The target is a tetratricopeptide repeat protein from Enterobacterales: MLYKNGLLKDARCDKIMDLLNSSAQKDFELAYLNIGNLYSTGECVNRDMHEAVIWWEKASIKNNGQAEFNLAGAYMRGDGVFPDSGMADIYLKKSCSHGYAGACDLLKNNIHY

The starting design is a minibinder of 67 residues: MERSRRARRDAEEQIAALEEELEENDVSSEEAREVIRRFRRRIESGSPDELGELSLRFAIEIAEFLV

Structure prediction before any mutation:
């Protein structure tokens, strides 16, 4: 075997990021969402909520409701952004209008920001 | 409903792009084709809220054929 387990894991993460970045270059919204998600968890990259917010904003430009739900949470907690309940409310409403059922359920059940 | 169809179409286009990546790296195994067929079926039958996770899982599985 010409590699260690750590080197194989690094090669896999490198390929995953290459595939996602290639999809992002084609402007696919799910690639933007998933790069943001990787930064939010620190899988394959160092965790960085500021980067996660940047990538989720790209998905939000494509009206991705899950990314907008994630952005609402980031603004509510001040995670990667300065906390801003007004921005959180804006993104939660966008998330629902763009088809993310979780956001609509929060709004429908009188869960307020 | 319109957002659901657009998100599914984007997922299908990502699958097609990953198929092209496999072809460019001379990966034509039946195992890789079965992974692609499995994810296409799951995208069609899954809820719109699952598409992000499915898309990421797909990229992870395809990456194993390319390393």
């Amino acid at each position: 075997m010409l590699y260690k387990n750590g080197l194989l894991k690094d090669a896999r993460c490198d390929k995953i990021m290459d595939l996602l970045n290639s999809s992002a270059q084609k402007d696919f919204e799910l690639a933007y969402l998933n790069i943001g998600n990787l930064y939010s968890t620190g899988e394959c990259v160092n965790r960085d909520m500021h980067e996660a917010v940047i990538w989720w904003e790209k998905a939000s430009i494509k009206n991705n409701g899950q990314a907008e739900f994630n952005l609402a949470g980031a603004y509510m907690r001040g995670d990667g952004v300065f906390p801003d309940s007004g921005m959180a409310d804006i993104y939660l409403k966008k998330s629902c209008s763009h088809g993310y059922a979780g956001a609509c359920d929060l709004l429908k059940n009188n869960i307020h920001y | 409903m319109e957002r659901s169809r657009r998100a599914r179409r984007d997922a299908e286009e990502q699958i097609a792009a990953l198929e092209e990546e496999l072809e460019e790296n001379d990966v034509s195994s039946e195992e890789a084709r079965e992974v692609i067929r499995r994810f296409r079926r799951r995208i069609e039958s899954g809820s719109p809220d699952e598409l992000g996770e499915l898309s990421l899982r797909f990229a992870i599985e395809i990456a194993e054929f390319l390393v």

The site is largely helical. Helix 3 of the binder lies against target R12, K15, I16, L19, L30 and N34, while helix 1 extends from the target loops bearing N63 and H98, past F28, to L19. The structures and binding effects described here, however reasonable, are computed and have not been measured. Each mutant is compared with the template, the best design up to that point, from which it is made.

## Mutant 1: A63->G

With A63->G, predicted affinity decreases sharply. Binder A63, in helix 3, rests against target K15 and I16. Glycine removes its methyl group and favors helices less, either of which could matter, but the mutant yields no reliable model of the complex in which to check.

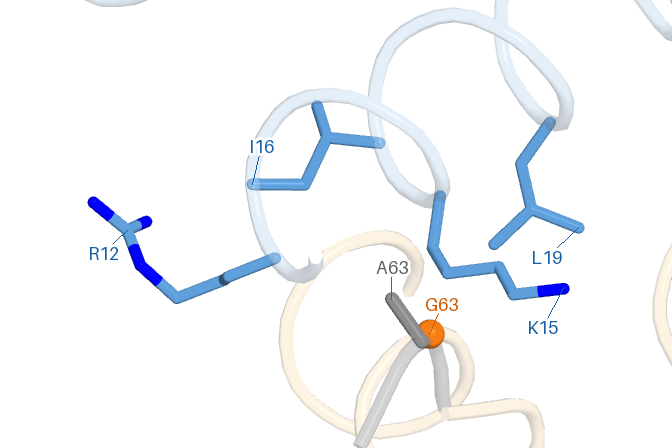
Binder A63->G, with the old residue in gray, the new one in orange and target R12, K15, I16 and L19 in blue. Here and below, any dashes link polar atoms that lie close in one sampled model; the text goes by what most predictions agree on, which may be fewer bonds.

## Mutant 2: L56->M + E64->D

The pair L56->M + E64->D is predicted to stabilize the complex. In helix 3, binder L56 touches target N34, whereas the longer, more flexible methionine also reaches L20 and L38. Aspartate preserves the salt bridge to target R12, which binder V67 now touches too. The wider hydrophobic contact of M56 is a plausible cause, although neither replacement is tested alone. Both enter the template.

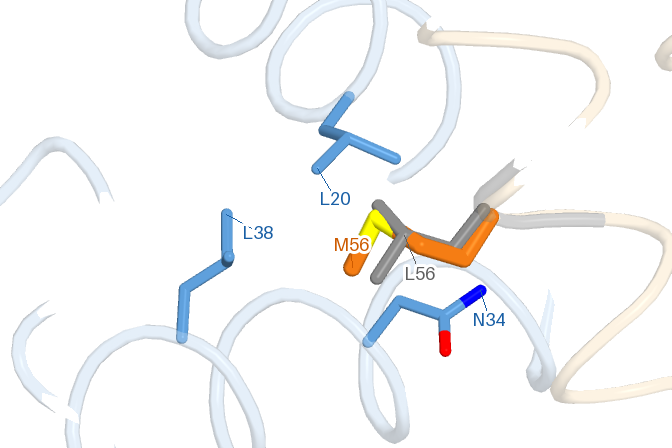
Binder L56->M beside target L20, N34 and L38.

## Mutant 3: L66->Q

The L66->Q mutant is predicted to bind more weakly. Near the end of helix 3, leucine lies against target K15 and L19, but glutamine retains only K15. A polar amide probably suits this surface less well. Gains elsewhere, a hydrogen bond from binder Q14 to target S23 and a contact between binder V67 and target L8, do not compensate.

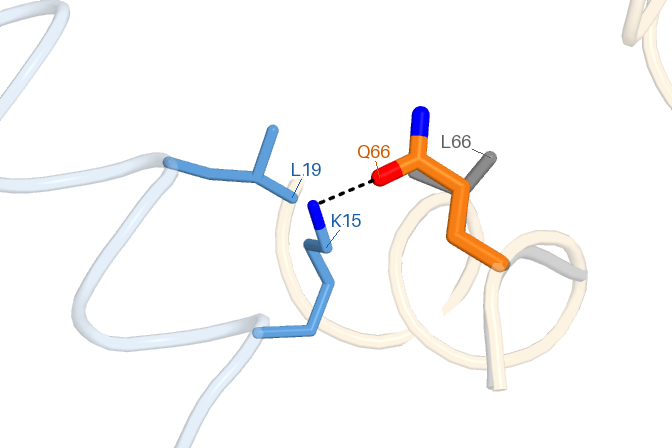
Binder L66->Q with target K15 and L19.

## Mutant 4: L18->K

After L18->K, the modelled interaction gets much weaker. Binder L18, in helix 1, makes a hydrophobic contact with target L19, and the lysine mutant cannot be placed on the target with confidence. The cost of bringing a charge into a leucine pairing is a likely explanation.

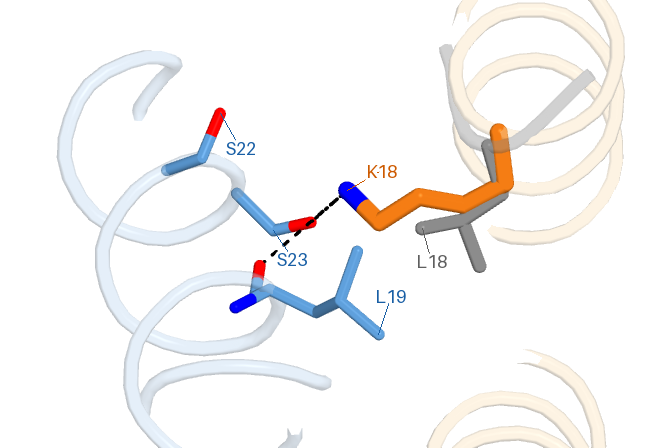
Binder L18->K near target L19, S22 and S23.

## Mutant 5: A63->V

A63->V is expected to give a far weaker binder. As with glycine, no dependable bound arrangement emerges. Valine is branched and may crowd target K15 and I16 where alanine fits, and it is also a poorer helix former. Together, the two replacements suggest a narrow requirement for size, helical preference or both.

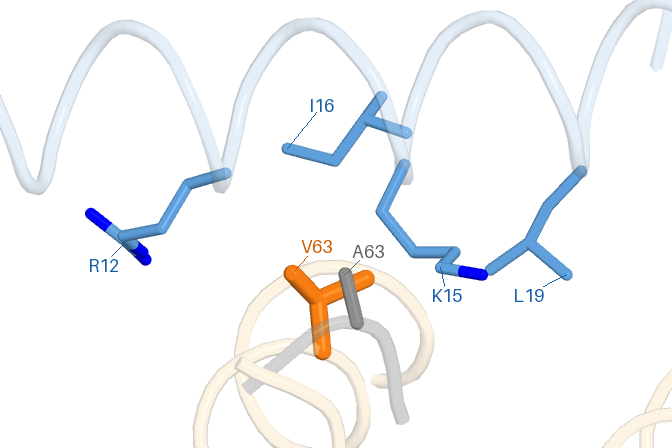
Binder A63->V among target R12, K15, I16 and L19.

## Mutant 6: L66->F

L66->F leaves predicted affinity about the same. Phenylalanine keeps target K15 but loses L19, and binder V67 parts from target R12. Since glutamine also loses L19 yet fares worse, nonpolar character may count for more here than that particular contact. The template retains leucine.

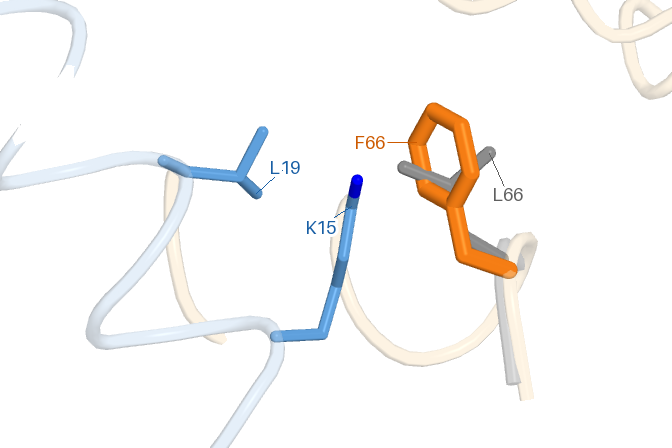
Binder L66->F with target K15 and L19.

## Mutant 7: A11->Y

With binder A11->Y, the modelled interaction is essentially unchanged. The alanine in helix 1 only grazes target L30, whereas tyrosine settles against it. Meanwhile, binder D64 loses its close packing with target R12. The two effects may cancel, or both may be minor, and the replacement is not kept.

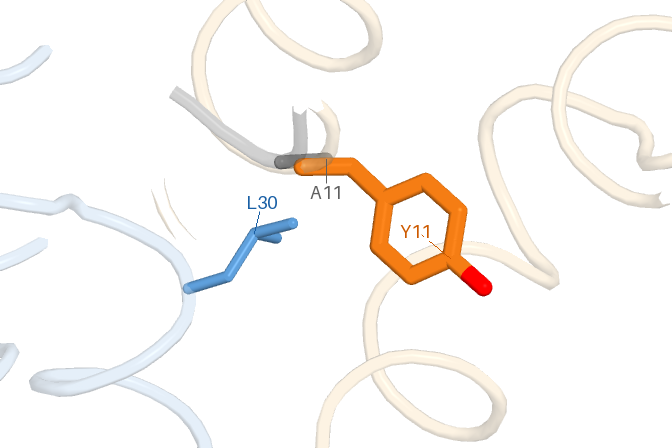
Binder A11->Y next to target L30.

## Mutant 8: V67->W

V67->W is predicted to destabilize the complex severely. The binder's terminal valine sits against target A11 and R12, while tryptophan merely brushes L8, suggesting that the large ring does not fit the same space. In helix 1, binder E21 also loses target L19, although binder A17 gains target F28.

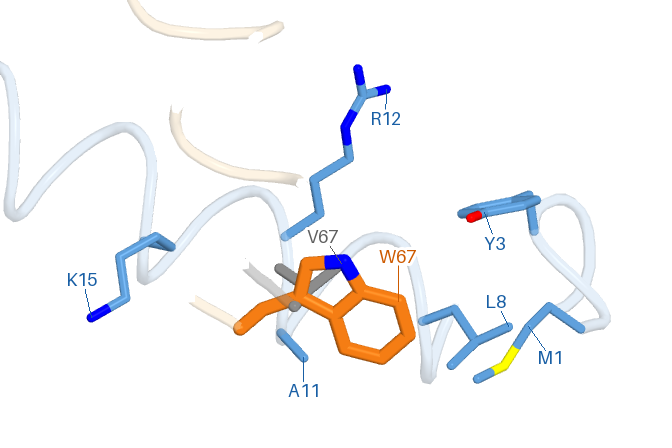
Binder V67->W with target M1, Y3, L8, A11, R12 and K15.

## Mutant 9: E13->F

Predicted affinity decreases with E13->F. Both side chains contact target F28 from helix 1, so the aromatic ring finds no new partner. Farther off, binder V67 loses target A11 and R12. That loss may contribute, but the local contacts do not explain the result.

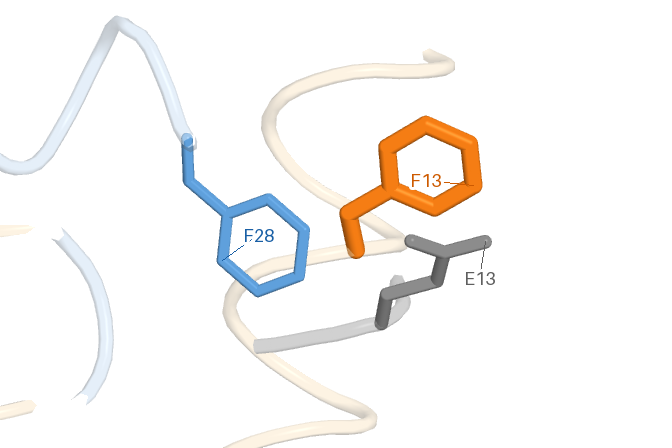
Binder E13->F beside target F28.

## Mutant 10: R3->N

The R3->N mutant is predicted to bind more tightly. At the start of helix 1, arginine touches target N63 and H98, and the shorter asparagine keeps only H98. However, binder R6 gains a salt bridge to target E29, and binder D49 a backbone hydrogen bond with target Q66. The benefit may thus be indirect, with a smaller residue letting its neighbors settle against the target. N3 joins the template.

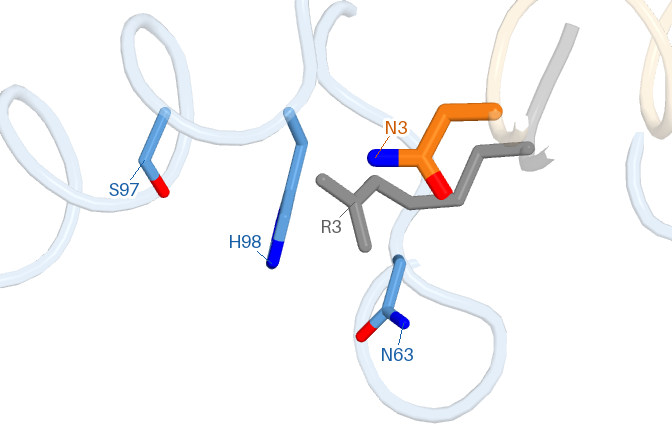
Binder R3->N near target N63, S97 and H98.

## Mutant 11: Q14->F

With Q14->F, the modelled interaction gets stronger. Glutamine in helix 1 contacts target S23 and F28, and phenylalanine keeps both while reaching L20. A nonpolar ring plausibly suits a patch bordered by leucine and phenylalanine better than an amide does. Binder D49 also trades its hydrogen bond with target Q66 for one to the backbone of A101. F14 is carried forward.

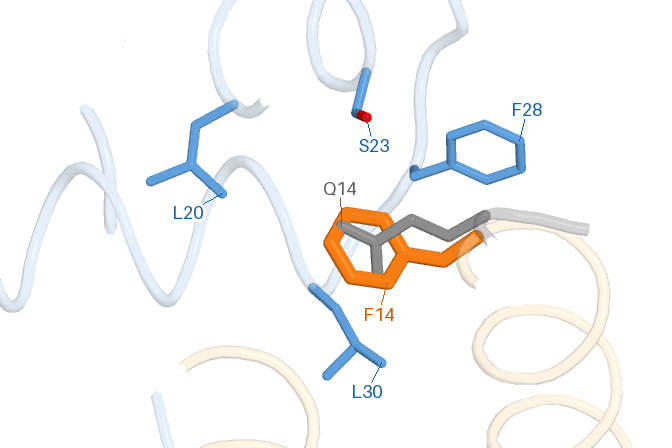
Binder Q14->F among target L20, S23, F28 and L30.

## Mutant 12: I60->D

The I60->D mutant is expected to be a weaker binder. Isoleucine in helix 3 lies against target I16. Aspartate maintains that contact and adds a salt bridge to target R12, but the new ion pair probably cannot repay the cost of placing a carboxylate against a hydrophobic side chain.

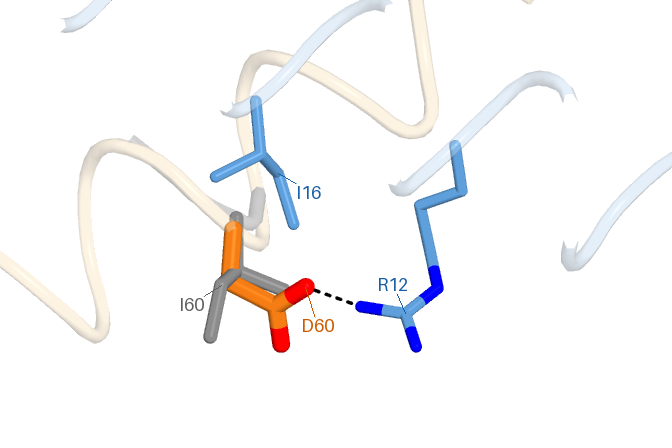
Binder I60->D with target R12 and I16.

## Mutant 13: V67->W

On the template that now carries N3 and F14, V67->W greatly decreases predicted affinity. This time tryptophan keeps valine's partners, target A11 and R12, and adds L8 and K15, but binder F14 loses target L20. Accommodating the ring may shift the binder, since helix 1 gives up a contact in both tryptophan mutants.

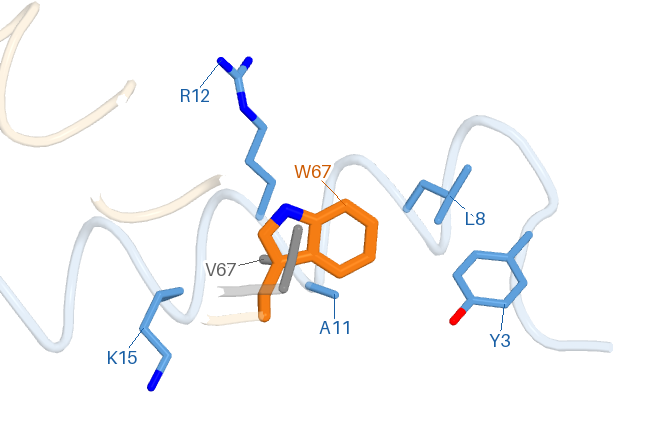
Binder V67->W with target Y3, L8, A11, R12 and K15.

## Mutant 14: E21->Q

E21->Q makes no appreciable difference to predicted affinity. Glutamate and glutamine both touch target L19 from helix 1, which suggests that the contact depends on their similar shape and has little need of charge. The template keeps E21.

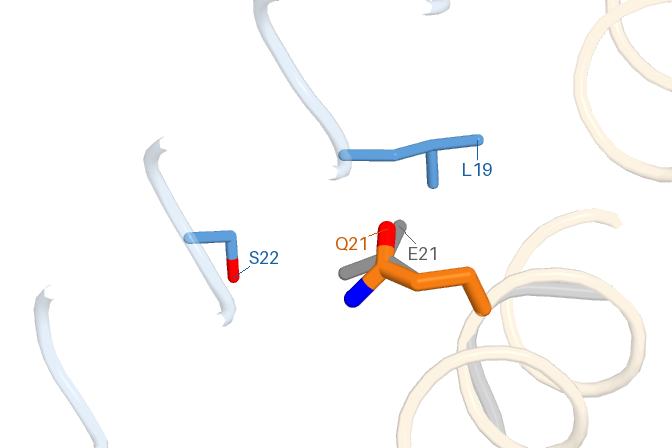
Binder E21->Q near target L19 and S22.

## Mutant 15: A17->Y + G46->A

The A17->Y + G46->A mutant is predicted to bind about as tightly as the template. In helix 1, alanine touches target F28, while tyrosine also reaches S22, S23 and K26 and forms a hydrogen bond with S22. Binder F14 loses target L20, however, perhaps offsetting these gains. Binder position 46, in a loop, has no persistent contact with the target in either form. Neither replacement is retained.

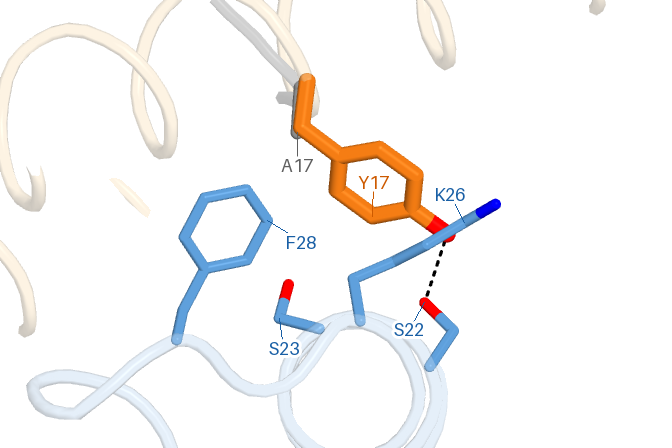
Binder A17->Y beside target S22, S23, K26 and F28.

## Mutant 16: A11->L

With binder A11->L, the modelled interaction gets far weaker. In place of alanine's glancing contact with target L30, leucine meets F28. Binder F14 gains target L19, and binder E21 forms a salt bridge with target K15. However, binder N3 loses its packing and backbone hydrogen bond with target H98, and binder R6 its hydrogen bond to the backbone of target N63. Leucine may tilt the start of helix 1 away from these loops. Because tyrosine is tolerated here, shape or orientation is a likelier cause than size.

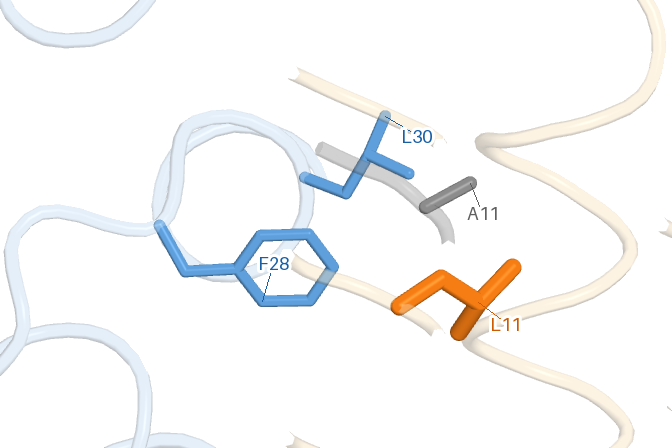
Binder A11->L with target F28 and L30.

## The design and its interface

The best design carries R3->N + Q14->F + L56->M + E64->D. Its interface is modelled with confidence, and it is predicted to bind far more tightly than the starting design.

Its sequence is: MENSRRARRDAEEFIAALEEELEENDVSSEEAREVIRRFRRRIESGSPDELGELSMRFAIEIADFLV

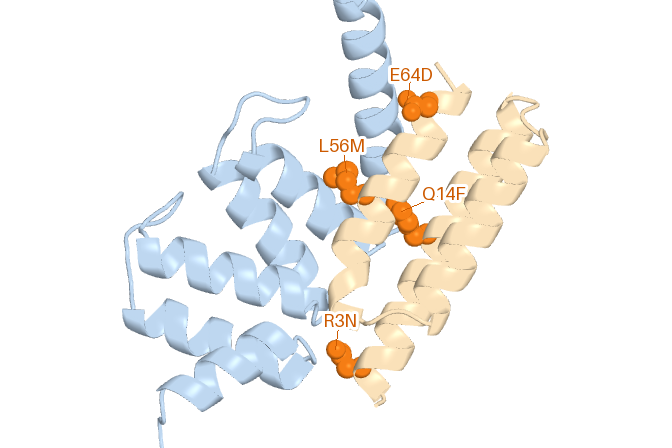
The whole complex, with the target in pale blue, the binder in pale orange and the side chains that differ from the start as orange spheres.

The predictions favor a hydrophobic center shared between two binder helices. Helix 1 supplies an aromatic F14 against target L20, S23 and F28, and a nonpolar L18 against target L19. Helix 3 supplies I60 against target I16, a small A63 against target K15 and I16, leucine or phenylalanine at position 66, and a compact V67 against target A11 and R12. A flexible M56 beside target N34 and L38 and an acidic D64 opposite target R12 are favored as a pair.

Polar contacts border this center. Binder N3 and R6 form hydrogen bonds to the backbone of the target loops, R6 pairs with target E29, and binder S55 and D49 bond to target N34 and the A101 backbone, respectively. Of these, only position 3 is tested directly, and there asparagine is preferred to arginine.

The predictions disfavor charged or polar replacements of the hydrophobic residues at binder positions 18, 60 and 66, as well as glycine or valine at 63, tryptophan at 67, leucine at 11 and phenylalanine at 13. Extra contacts alone do not ensure higher predicted affinity. The favored side chains match the local surface while leaving both helices seated on the target.